User: What is the target, and where is the site?

Model: It is ribosome-recycling factor from Finegoldia magna, which frees ribosomes after translation. The site spans several loops and neighboring helices. Structures and binding outcomes here are all computed, not measured.

User: The target sequence is: MSKQILKDMETKADKTLHALKEELKTVRAGRANPSILDNIMVEYYGTSTPLKQVATISAPEARLLTIQPWDKSIMKEIEKQIQASNLGITPSNDGTIIRLPFPQLTEDRRKELTKVVKEYGEKSKVTIRSIRRDFVDDAKKMEKNAEISEDELHVLLDDIQSLTDKLTKEIDNIVTDKETELMEI

The starting antibody Fv, numbered sequentially along each chain, is: VH: EVQLVQSGPEVKKPGASIKVSCRASGYTFTNDRITWVRQAPGQGLEWMGWINPNNGITNSAQKFQGRVTMTTDTSTSTAYMEVRSLRSDDTAVYYCARTSLADIGDGGMEYWGQGTLVTVSS VL: DIVMTQSPLSLPVTLGQPASISCRSSRGLLFFFGFDSLNWFQQRPGQSPRRLIHNALFRDSGVPDRFSGSGSRTDFTLKISRVEAEDVGVYYCMQNREPPFTFGQGTKVEIK

Is heavy-chain L101I with light-chain F33W/L57M a gain-of-affinity combination?

Model: No, predicted affinity falls sharply, and no reliable pose emerges. Light-chain F33 originally lies against target R28–G30, L105 and L113. Tryptophan may be too bulky there, but this step cannot isolate it.

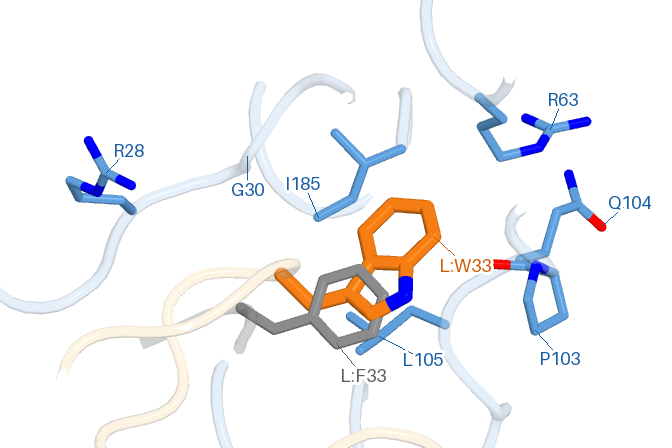
Light-chain F33W near target R28, G30 and L105, with the old side chain gray, the new one orange and target residues blue. Dashes in these pictures mark polar contacts in a single prediction; the text counts only contacts that most of the models share.

User: Does heavy-chain L101V/I104P with light-chain F32Y/P99L improve complementarity?

Model: Yes, predicted binding improves, making this the baseline. Light-chain Y32 keeps target I36 and F102 and adds a hydrogen bond to the L87 backbone, while light-chain L99 covers target S85 as well as N86. Heavy-chain P104 trades target I89 and P103 for L105 and a hydrogen bond to R109. No substitution earns the credit alone.

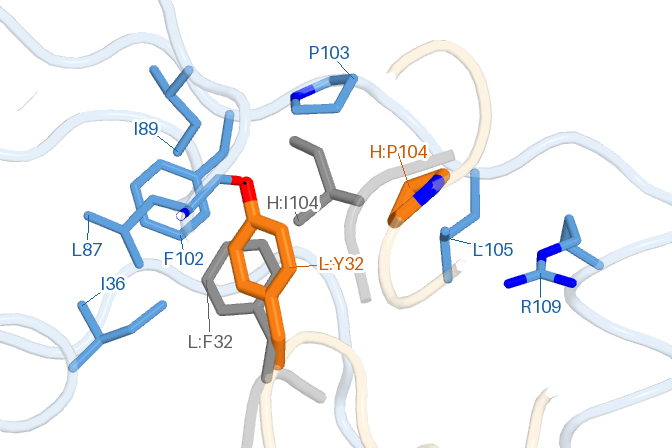
Light-chain F32Y and heavy-chain I104P with target I36, L87, F102, L105 and R109.

User: I only have budget for variants that improve binding. Does heavy-chain R33V with light-chain Y32F/F101L qualify?

Model: It doesn't; predicted binding drops steeply and the pose moves. Heavy-chain V33 and light-chain F32 lack the groups that hydrogen-bond to the target backbone at Q83, S85 and L87. Light-chain L101 also loses target N86, so any of the three could matter.

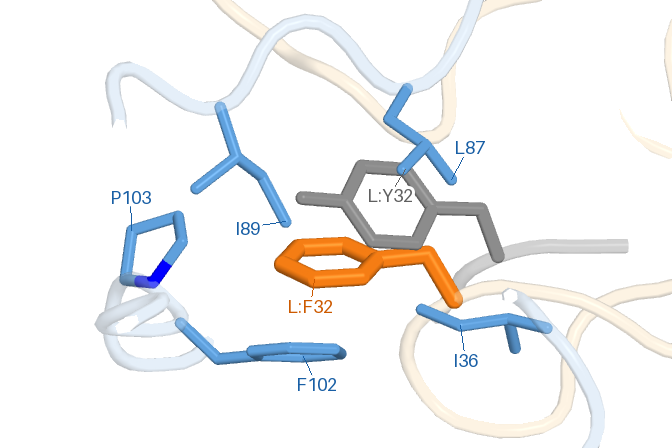
Light-chain Y32F with target I36, L87, I89 and F102.

User: Does light-chain F33Y bind less well than the baseline?

Model: No, it is predicted to bind better and becomes the baseline. The ring still meets target A29, G30, F102 and L105, and now hydrogen-bonds to the P103 backbone. The added hydroxyl probably supplies a polar anchor at little cost in packing.

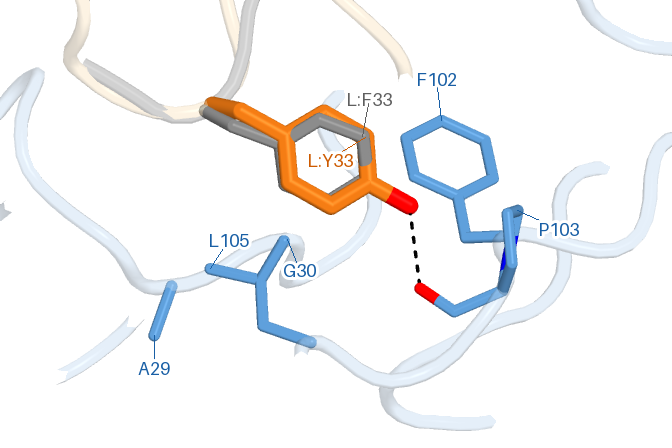
Light-chain F33Y with target A29, G30, F102, P103 and L105.

User: Pick the word for light-chain G34S binding: stronger or weaker?

Model: Weaker, as modelled. Glycine only grazes the target, whereas serine hydrogen-bonds to target T26's backbone and touches V27 and R28. However, light-chain Y32 and Y33 lose target L87 and A29 respectively, suggesting that a side chain here disturbs the loop.

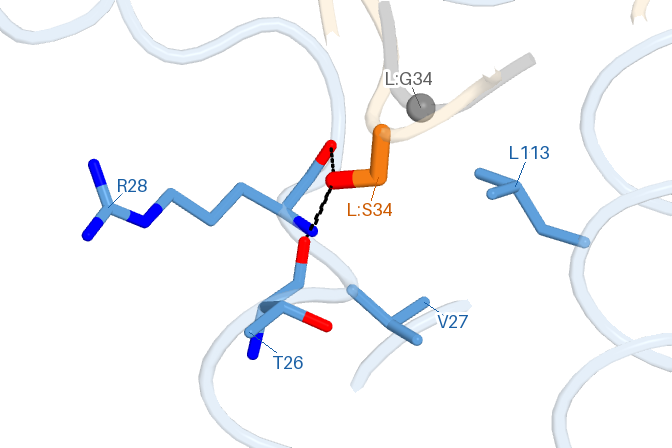
Light-chain G34S with target T26, V27 and R28.

User: Is light-chain F31S a gain-of-affinity substitution?

Model: No, it greatly reduces predicted affinity. Phenylalanine rests on target N86 and L87, while serine makes no lasting contact. The pose shifts and light-chain Y32 loses its hydrogen bond, so the ring may brace this baseline's loop.

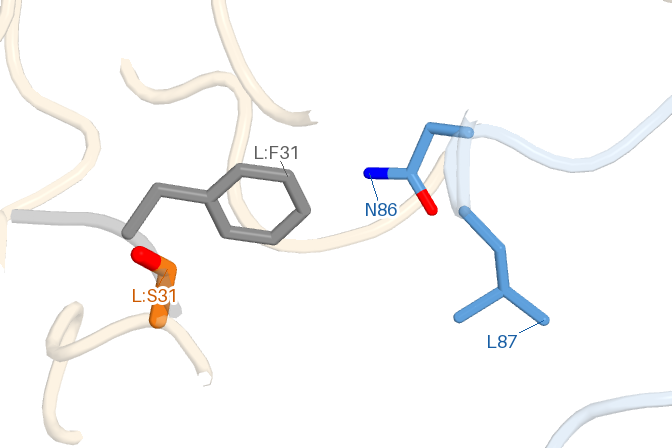
Light-chain F31S with target N86 and L87.

User: Does light-chain Y32W/N55S/E98I/L99F give a better fit?

Model: No, predicted binding worsens. Light-chain W32 keeps target F102 but loses I36 and L87, including the hydrogen bond. The other three positions retain their contacts, which makes tryptophan the likeliest cause, though it is not isolated.

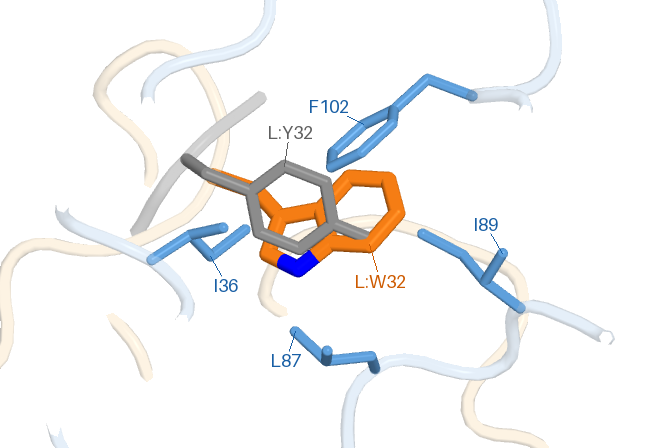
Light-chain Y32W with target I36, L87 and F102.

User: Does heavy-chain W50R/N55D with light-chain Y32F/G34V merit my budget?

Model: It doesn't; predicted binding falls sharply, with no dependable pose. Heavy-chain W50, which lies on target S85 and N86, gives way to a charged residue. Light-chain position 32 loses its hydroxyl and position 34 gains a branched side chain. Their effects cannot be separated.

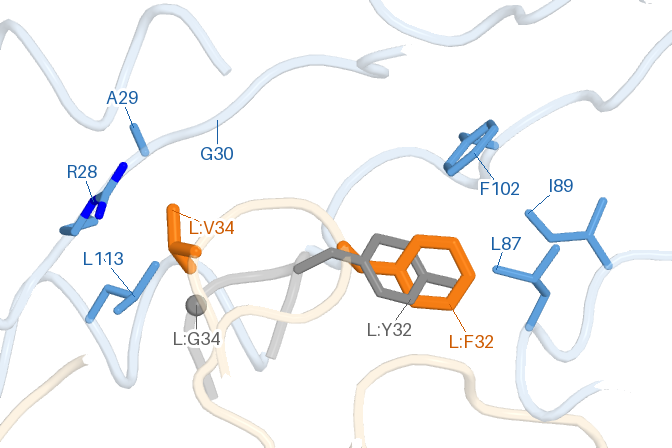
Light-chain Y32F/G34V with target R28, G30, L87 and F102.

User: Does light-chain F31L bind less well than the baseline?

Model: Yes, less well in the prediction. Leucine touches target I36 instead of N86 and L87, so hydrophobicity alone apparently cannot replace the ring.

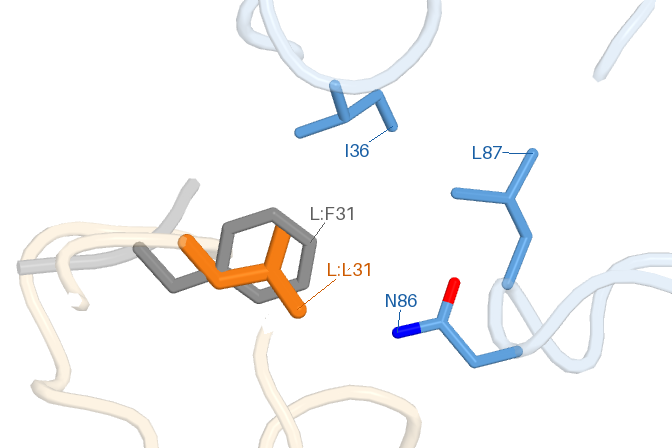
Light-chain F31L with target I36, N86 and L87.

User: Is light-chain L57G binding stronger or weaker?

Model: Weaker, by prediction. Leucine leans on target V116 and E119, which glycine cannot reach, and light-chain G71 also loses its hydrogen bond to target E119. The position seems to need a side chain extending to that helix.

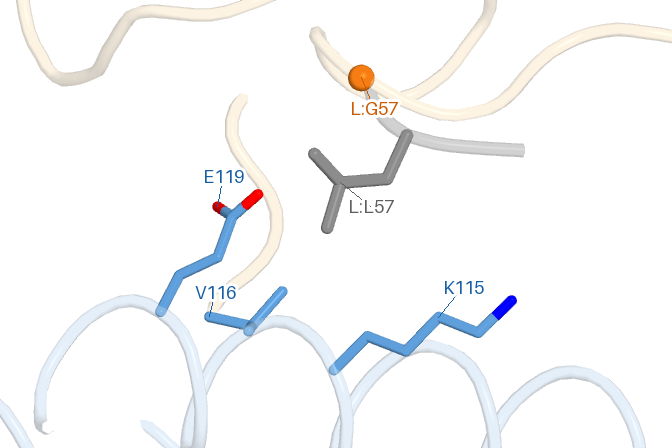
Light-chain L57G with target K115, V116 and E119.

User: Does heavy-chain D103S gain affinity?

Model: No, computed affinity drops a long way. Aspartate sits against target R109, whereas serine holds no contact and the pose changes. Negative charge near that arginine plausibly helps orient the antibody.

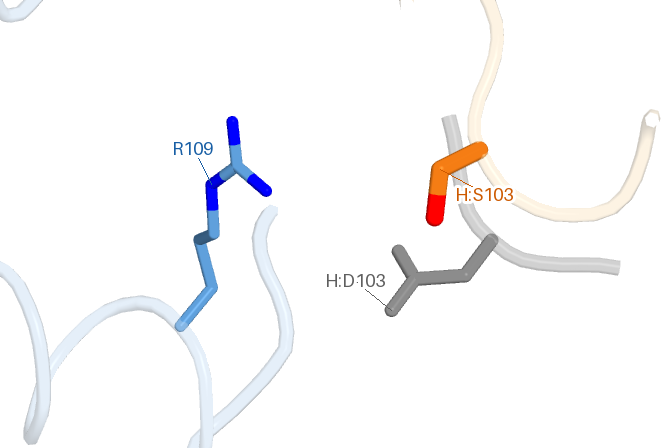
Heavy-chain D103S with target R109.

User: Does light-chain F31Y improve complementarity?

Model: No, modelled binding worsens. Like leucine, tyrosine meets target I36 instead of N86 and L87, and contacts with target E119 disappear elsewhere. The hydroxyl may not fit where phenylalanine sits.

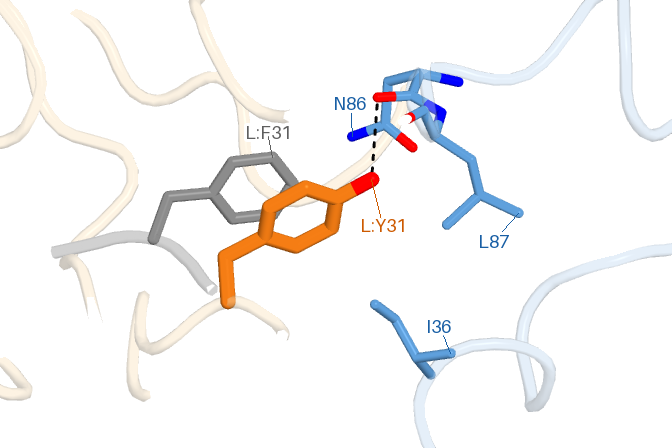
Light-chain F31Y with target I36, N86 and L87.

User: Does heavy-chain G107L qualify for my budget?

Model: It qualifies; predicted binding rises, giving a new baseline. Neither residue steadily touches the target, so the effect may be indirect. Heavy-chain V101 gains target N86, and light-chain F35 and R73 gain target L105 and Y120. Other contacts vanish, including heavy-chain D103 with target R109, so the explanation is incomplete.

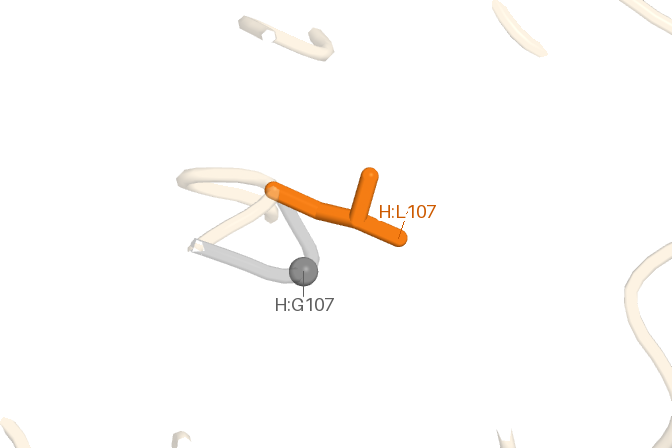
Heavy-chain G107L, with no target residue near enough to draw.

User: Does heavy-chain A102Q bind less well than the baseline?

Model: No, about as well in the model, and the baseline stays. Neither residue engages the target. Heavy-chain D103 gains a salt bridge to target R109 while heavy-chain P104 loses its hydrogen bond there, one of several exchanges that may cancel out.

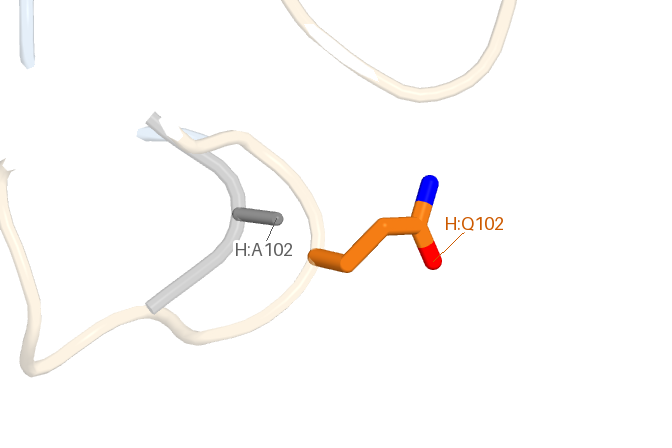
Heavy-chain A102Q, with no target residue within drawing range.

User: Stronger or weaker for heavy-chain T58V?

Model: Neither; predicted binding is about equal, so it is not kept. Threonine only brushes target A84, leaving the similarly sized valine little to lose.

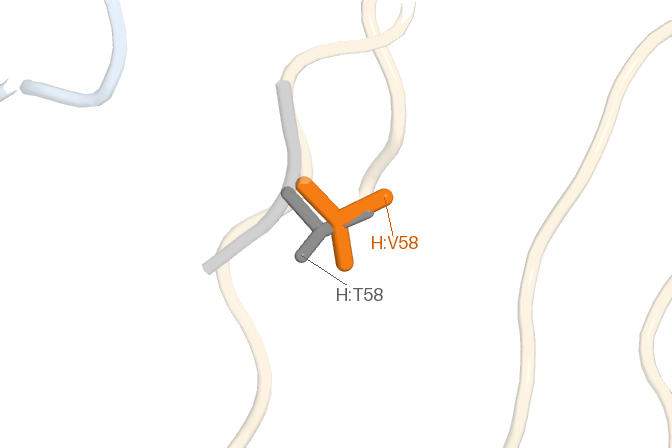
Heavy-chain T58V, with no target residue close enough to show.

User: Is light-chain F31N/D36Q/L57Q a gain-of-affinity combination?

Model: Yes, predicted affinity improves, and it becomes the baseline. Light-chain Q57 replaces packing on target V116 and E119 with a hydrogen bond to E119, a good partner for an amide. Light-chain N31 and Q36 make no stable contact, so the ring at 31 is dispensable in this combination. Heavy-chain D103 picks up target T106 and R109 as heavy-chain P104 loses L105 and R109. Individual contributions remain unknown.

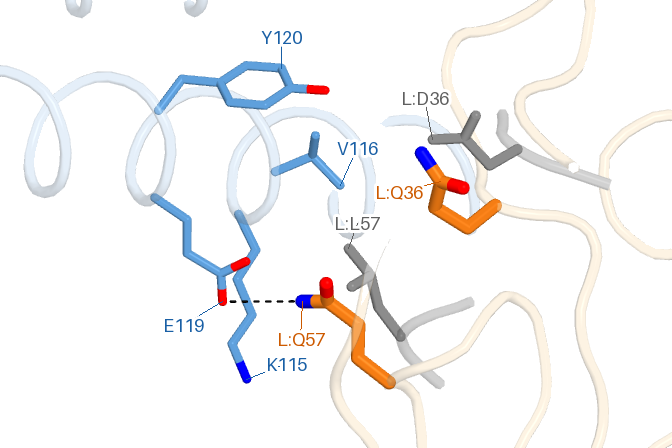
Light-chain L57Q/D36Q with target K115, V116, E119 and Y120.

User: Which design is best overall?

Model: That one, predicted to bind far better than the start. It carries heavy-chain L101V/I104P/G107L and light-chain F31N/F32Y/F33Y/D36Q/L57Q/P99L.

Its sequence is: VH: EVQLVQSGPEVKKPGASIKVSCRASGYTFTNDRITWVRQAPGQGLEWMGWINPNNGITNSAQKFQGRVTMTTDTSTSTAYMEVRSLRSDDTAVYYCARTSVADPGDLGMEYWGQGTLVTVSS VL: DIVMTQSPLSLPVTLGQPASISCRSSRGLLNYYGFQSLNWFQQRPGQSPRRLIHNAQFRDSGVPDRFSGSGSRTDFTLKISRVEAEDVGVYYCMQNRELPFTFGQGTKVEIK

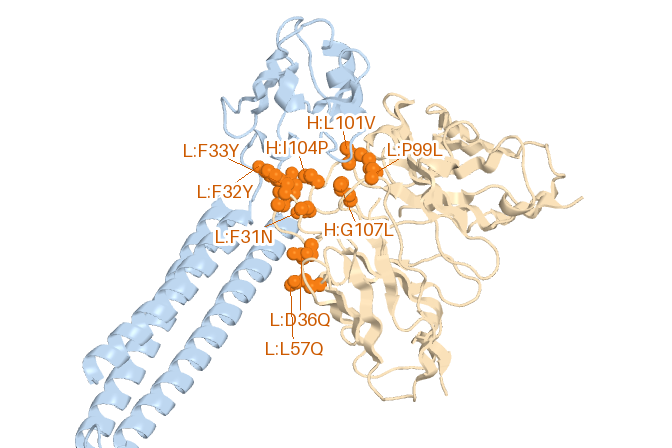
The final complex, with the target pale blue, the binder pale orange and changed side chains as orange spheres.

User: What does this target want from a binder?

Model: The predictions favor aromatic packing with polar anchors. Light-chain tyrosines 32 and 33 cover target I36, F102 and L105, with their final hydrogen bonds going to R28 and R31. Along the target's R109–E119 helix, the favored partners are an acidic heavy-chain D103, light-chain phenylalanines 35 and 58, and hydrogen-bonding light-chain H54 and Q57. Around target Q83–N86, heavy-chain R33 and N59 bond to the backbone, while heavy-chain W50 and light-chain L99 provide packing. Leucine is preferred to glycine at heavy-chain 107, and ends up against target N86.

The predictions disfavor replacing light-chain G34, stripping the side chain from light-chain 57, or putting serine at heavy-chain 103. Serine, leucine or tyrosine alone at light-chain 31 also does worse. Tryptophan at light-chain 32 or 33 is suspect, though it appears only alongside other substitutions.